# Refining a nanobody against dual specificity protein phosphatase 22

The target is the tyrosine-protein phosphatase domain of dual specificity protein phosphatase 22 from Xenopus laevis. The site, where a nanobody (VHH) is modelled to bind, is mostly helical, with contributions from a strand and nearby loops.

Target sequence: GMNKILTGLFLGNFKDARDVEQLHKNNITHILSIHDSARPMLEGMKYLCIPASDSPSQNLIQHFKDSIAFIHECRLKGEGCLVHCLAGVSRSVTLVVAYVMTVTDFGWEDSLSAVRGARTCANPNMGFQKQLEDFGKCEVH

Starting nanobody: QLQLVESGGGLVQAGGSMRLSCAASRNVEFMLMGWHRQAPGKQRELVAKIFENITYYADSVKGRFTISRDNTKNTVYLQMNSLKVEDTAVYYCAAKDFPNGNRYWGQGTQVTVSS

Co-folded model of the target and the binder:
Amino acid sequence: GMNKILTGLFLGNFKDARDVEQLHKNNITHILSIHDSARPMLEGMKYLCIPASDSPSQNLIQHFKDSIAFIHECRLKGEGCLVHCLAGVSRSVTLVVAYVMTVTDFGWEDSLSAVRGARTCANPNMGFQKQLEDFGKCEVH
Amino acid sequence: QLQLVESGGGLVQAGGSMRLSCAASRNVEFMLMGWHRQAPGKQRELVAKIFENITYYADSVKGRFTISRDNTKNTVYLQMNSLKVEDTAVYYCAAKDFPNGNRYWGQGTQVTVSS
């Protein structure tokens, strides 16, 4: 199932993104989908879809600002945002870690640790970890 | 537009405990809240911060200090246990909003730890 990271912020896999009963239970109104074939699937949901592979060379940092804004807008409404990829391990986790870094001023390691506390399988690939580290350096001025 | 008022500082014996409070003038639920301190002749340093259930502590206070919040009272707390003389400082409450990143500071409260 999907895991709650913060009030109104959830991480999950592709099955979770299609589980209408769980989506309703968690008041999900926004779905951020990041995987190779990401596209809107359910009516009545607001989508942000990012086609991306789980490859160390895949550029995710270019999507951080829009992803952060999408997540935060939903949370401010008091609603739920599901961020997912296929397995809910690497691509979606990377976006949620970037969000946590932004709202807490944590570095990427502490932010990933906080996410792992809620979803133990969270494990961005090494390229994504490097991009999270770079993102943290760009915000510190 | 946001006011932070600290209370609870004072004089305490080494090994003692003290609890600081920070009352916010409005809802701070979606803000990063924290405590910083500035000892005489030193730069202001982060002590602890909290966002929802996510907390951080400086290594020098880890295991001795606890940050917490009560959103129904718009209040943030710093419980300080096993106090040391080196903890003597002015303690400041801080808030940071998102997305603008505006930072707000309280007036500070003096904590003095005597040996």

All structures here are computed, and every binding outcome is a prediction from a modelled interface, not a measurement. Numbering is sequential along each chain and follows no antibody scheme.

At the start, F30 in the binder's CDR1 rests on target R75 and L76, and binder L32 on target T104 and D105. CDR2 spans a surface including target L6, T7, V103, F106 and A114. In CDR3, F98 lies against target I68, H72 and T102, while K96 and R103 form salt bridges with target D105.

Each round applies substitutions to the working design, the best so far, and is compared with it.

## Round 1: L32R+K49Y+F51E+Y56I

This variant is predicted to bind far less strongly. It cannot be placed reliably on the target, so only the old contacts offer clues. Binder F51 lay on target L6, V103 and T104, where a charged glutamate is plausibly costly to bury. Binder K49 hydrogen-bonded to the target's loop backbone, and binder L32 and Y56 leaned on that same loop. Any of the substitutions could contribute, and none is kept.

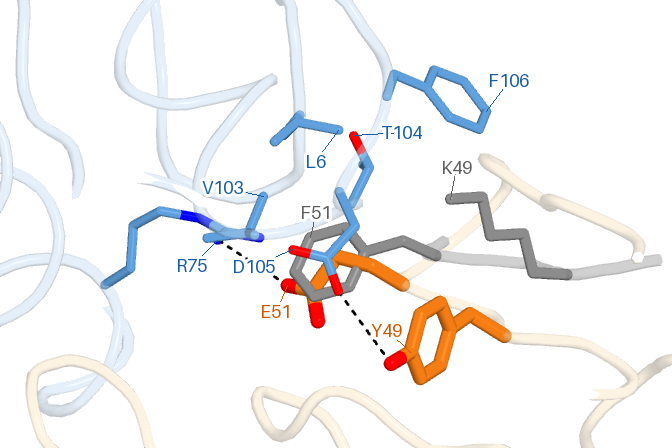
F51E and K49Y near target L6, V103, T104 and D105, with old side chains gray, new ones orange and target residues blue. Throughout, dashed lines are the polar contacts of just the one model drawn; only those that persist from model to model count as bonds in the text.

## Round 2: L32Y+E52V+I54Q

Put simply, these substitutions are predicted to make the binder stick far less tightly. Again, no dependable pose emerges. Valine cannot reproduce binder E52's hydrogen bonds to target T7 or its salt bridge with target R75. Glutamine brings a polar group where binder I54 met the hydrophobic target residues L6, F106 and A114, and tyrosine adds bulk at binder position 32. These are possible causes only. The starting design stays.

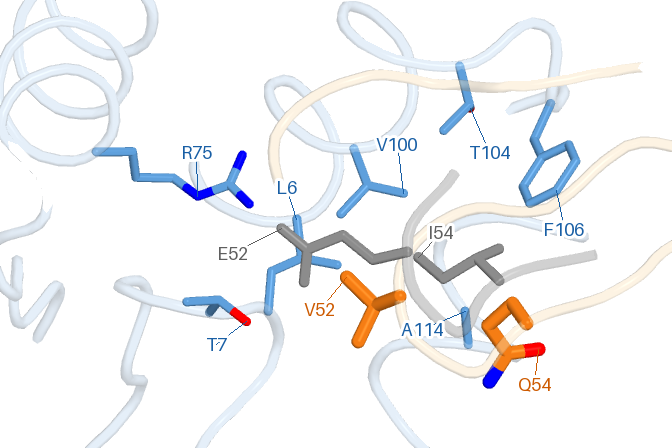
I54Q and E52V near target L6, T7, R75, F106 and A114.

## Round 3: K49Y+N53K+R103K

For this variant, predicted affinity is lower than the working design's. Binder Y49 still touches target F106 but lacks lysine's hydrogen bonds to the target backbone at T104 and D105. Binder K103, although positive, does not retain arginine's salt bridge with target D105, and binder K53 finds no lasting partner. A weaker polar hold on the loop is the likely cause, and the set is dropped.

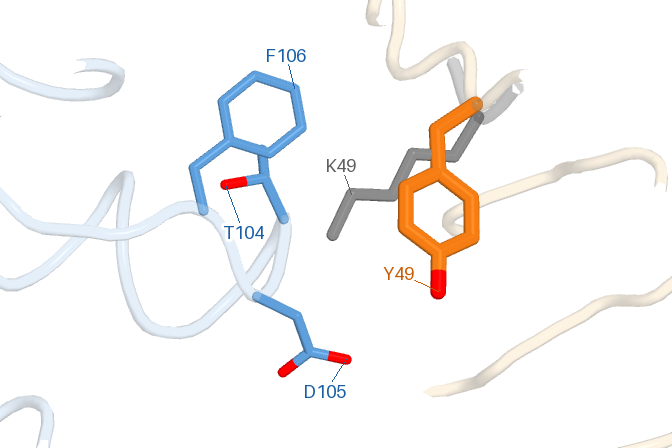
K49Y beside target T104, D105 and F106.

## Round 4: Y56N+K96L+F98Y

This variant is predicted to bind less strongly. Binder N56 stays on target F106 and adds a hydrogen bond to target D110, while binder Y98 trades target I68 for V103. Leucine at binder position 96, however, cannot pair with target D105, and binder L32 and R103 also let go of that aspartate. These losses may outweigh the new bond. Nothing carries forward.

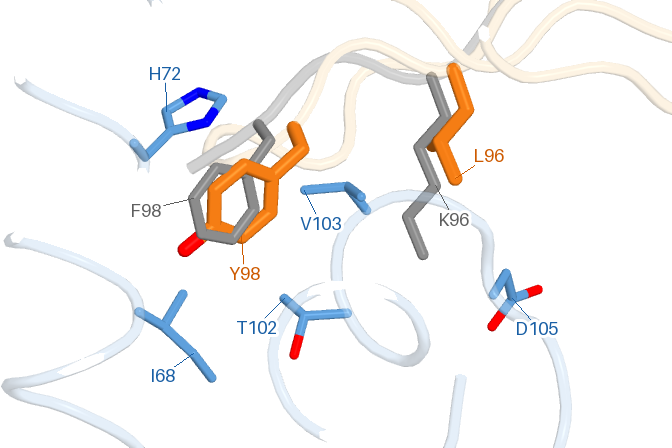
F98Y and K96L near target H72, T102, V103 and D105.

## Round 5: F30L+Y56H+R103T

In short, the binder is expected to stick less tightly with these substitutions. Binder L30 and H56 keep their predecessors' partners, though with smaller side chains. Binder T103 gives up the salt bridge with target D105, and binder I54 slips off target A114. Lost charge pairing and thinner packing could both matter. The working design is unchanged.

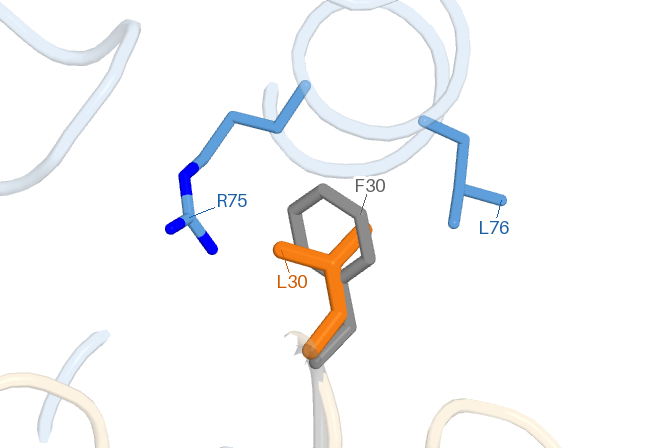
F30L beside target R75 and L76.

## Round 6: N53D+K96L+F98Y

Against the working design, this variant's modelled affinity is lower. K96L again removes a salt bridge with target D105, although binder K49 now forms one. Binder Y98 keeps the old ring's contacts and adds target V103. Binder D53 makes no stable contact, and its neighbour I54 loses target L6 and A114. Suspicion falls on K96L, as in round 4, but it is not tested alone. The set is discarded.

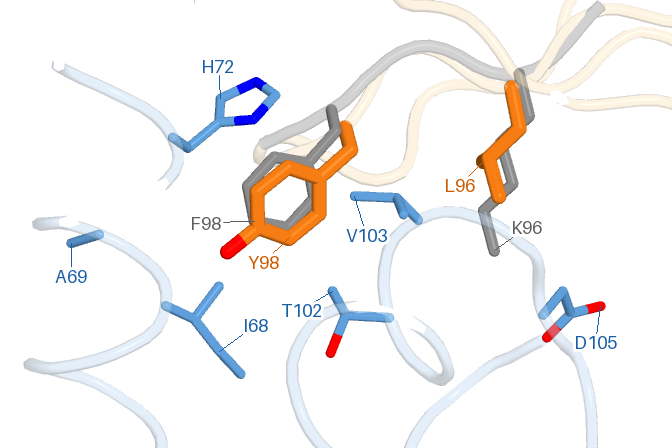
F98Y and K96L near target I68, H72, T102 and D105.

## Round 7: K49M+E52D+I54Y

This variant is expected to bind about as strongly as the working design. Binder M49 lies against target D105 and F106 without lysine's hydrogen bonds. The shorter binder D52 preserves the polar links to target T7 and R75. Binder Y54 leaves target F106 but hydrogen-bonds to the backbone of target I5, and binder K96 gains bonds to the target backbone too. Gains and losses seem to cancel, and the substitutions are not adopted.

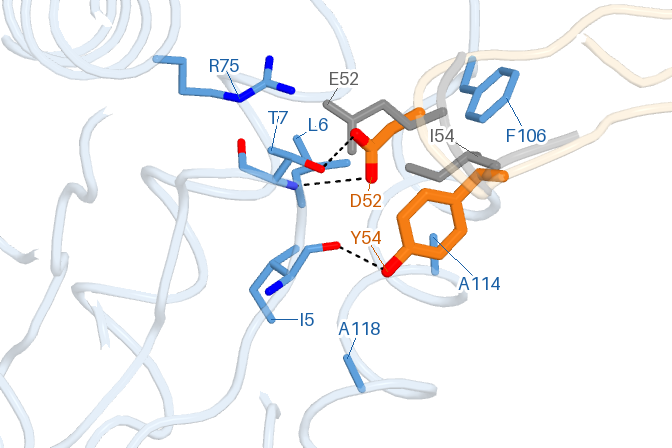
I54Y and E52D near target I5, L6, T7, R75 and A114.

## Round 8: E52D+K96R+F98Y

Put simply, this set is predicted to make the binder stick more tightly. Each new residue keeps the old partners: binder D52 holds target T7 and R75, binder R96 pairs with target D105, and binder Y98 covers target I68, H72 and T102. Elsewhere, binder F51 now reaches target R75.

Such similar contacts explain little. Aspartate has less flexibility to lose on binding than glutamate, and arginine's flat charged group suits a carboxylate, so either might help. All three substitutions enter the working design.

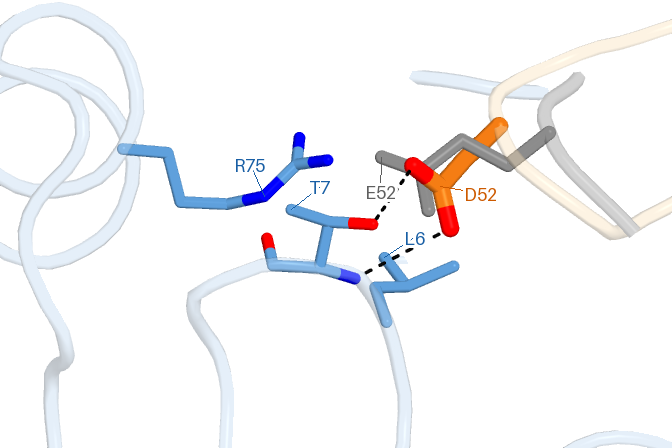
E52D beside target L6, T7 and R75.

## Round 9: K49Y+F51V+Y98S

Predicted affinity for this variant is far lower than for the new working design, and its position on the target is uncertain. Binder F51 covered target L6, R75, V103 and T104, and binder Y98 covered the helical surface around target H72. Valine and serine are probably too small to replace those rings, while K49Y removes the amine that bonded to the target backbone. None is retained.

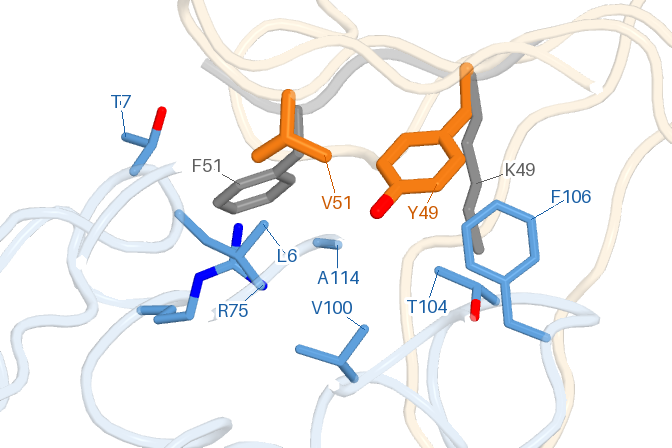
F51V and K49Y near target L6, R75, T104 and F106, with the old binder laid onto the new pose.

## Round 10: F30L+N53E+I54L

This variant is predicted to bind about as strongly as the working design. Binder L30 still meets target R75 and L76, and binder L54 still meets target L6, F106 and A114, suggesting that leucine provides enough hydrophobic surface at both places. Binder E53 only grazes target K4. The round 8 design remains.

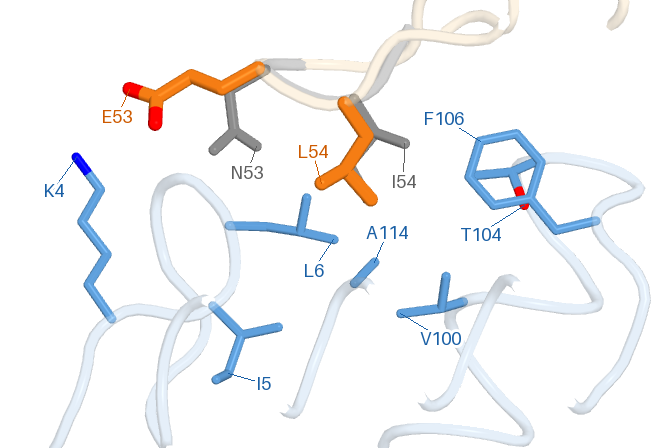
I54L and N53E near target K4, L6, F106 and A114.

## Round 11: F30L+D52E+N53D

In plain terms, the binder is expected to stick less tightly after these substitutions. Binder L30 and E52 keep the existing contacts, binder D53 has no consistent partner, and binder F51 loses target R75. That loss also occurs in round 10 without a net penalty, so the contacts do not explain the drop. Since F30L is common to both rounds, D52E or N53D is the likelier cause. The set is rejected.

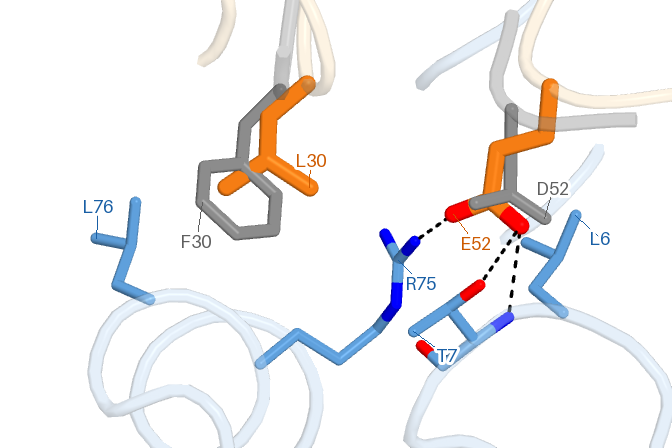
D52E and F30L near target L6, T7, R75 and L76.

## Round 12: F51Y+Y56K+N100L

This variant's computed affinity is higher than the working design's. Binder Y51 keeps the ring's packing and adds a hydrogen bond to target R75, although binder D52 loses its salt bridge there. Binder K56 stays against target F106 and forms a salt bridge with target D110: lysine offers a hydrocarbon stem for the ring and a charged tip for the acid.

Binder position 100 makes no lasting contact before or after, so the new polar links are the likeliest explanation, though neither is isolated. All three substitutions carry forward.

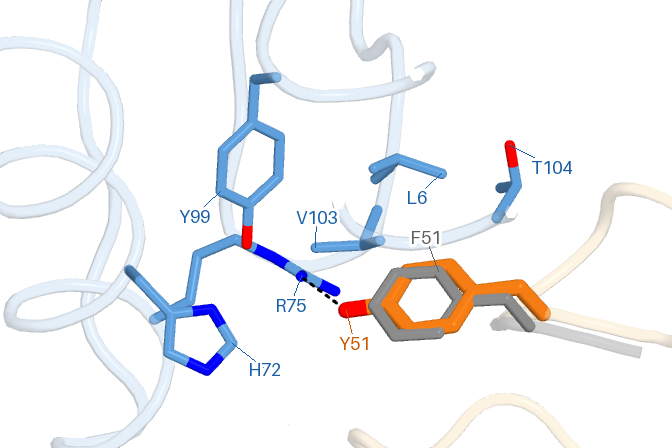
F51Y among target L6, R75, V103 and T104.

## Round 13: F30L+D52E+N53D+R96L

This variant is predicted to bind less strongly, though the result carries some doubt. Binder E52 restores the salt bridge with target R75, binder L30 keeps its partners, and binder D53 remains unengaged. Binder L96 touches target H141 but forfeits arginine's salt bridge with target D105 and its hydrogen bond to the backbone of target T102. As in rounds 4 and 6, removing this positive charge may be costly. The working design stands.

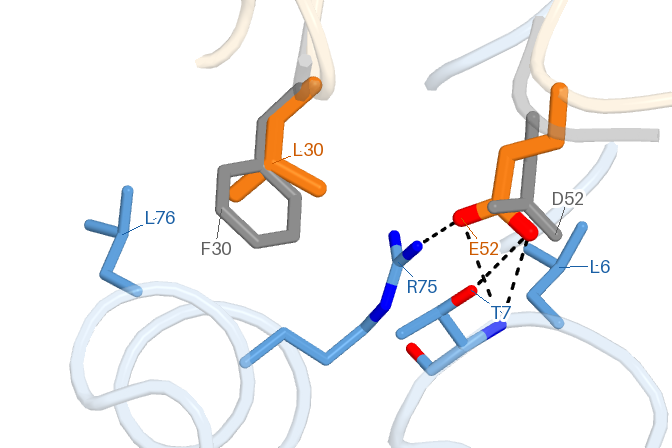
D52E and F30L beside target L6, T7, R75 and L76.

## Round 14: F30L+N53E+I54L+R103T

Put simply, these substitutions are predicted to make the binder stick slightly more tightly. Binder L30 and L54 preserve the packing, while binder E53 and T103 have no regular partners, so the contacts leave the small gain unexplained. Unlike in round 5, binder R103 has already disengaged from target D105, which may be why threonine is now tolerated. All four substitutions are kept.

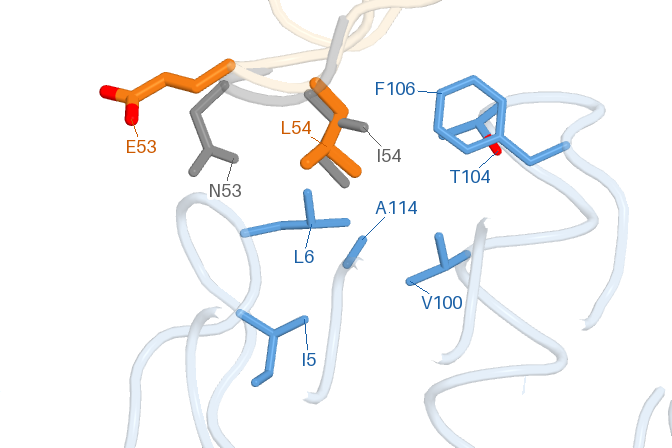
I54L and N53E near target I5, L6, F106 and A114.

## The final design

The round 14 design is the best overall, with a confidently modelled interface and far stronger predicted binding than the start. It carries F30L+F51Y+E52D+N53E+I54L+Y56K+K96R+F98Y+N100L+R103T.

Final sequence: QLQLVESGGGLVQAGGSMRLSCAASRNVELMLMGWHRQAPGKQRELVAKIYDELTKYADSVKGRFTISRDNTKNTVYLQMNSLKVEDTAVYYCAARDYPLGNTYWGQGTQVTVSS

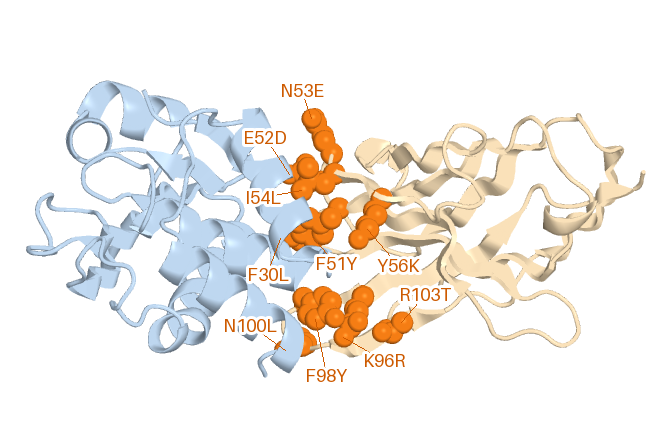
The final complex, with the target pale blue, the binder pale orange and side chains that differ from the start as orange spheres.

## What this target wants from a binder

Because substitutions always come in groups, preferences at single positions are inferences.

CDR2 carries most of the modelled interface. The predictions favor an aromatic ring at binder position 51, especially tyrosine, which covers target L6, V103 and T104 and bonds to target R75. They favor aspartate at binder 52 for target T7, leucine or isoleucine at binder 54 for the hydrophobic patch, and lysine at binder 56 for target F106 and D110. Binder K49 suits the target's loop backbone, although methionine is tolerated in one combination.

Outside CDR2, they favor leucine or phenylalanine at binder 30 and an aromatic ring at binder 98. A positive residue also appears preferable at binder 96, although its salt bridge with target D105 is not among the final model's contacts.

On the binder, the predictions argue against tyrosine at 49, a charged or small residue at 51, aspartate at 53 and leucine at 96. Arginine or tyrosine at 32, valine at 52, glutamine at 54 and serine at 98 also warrant caution, as each appears only in a variant predicted to bind far more weakly.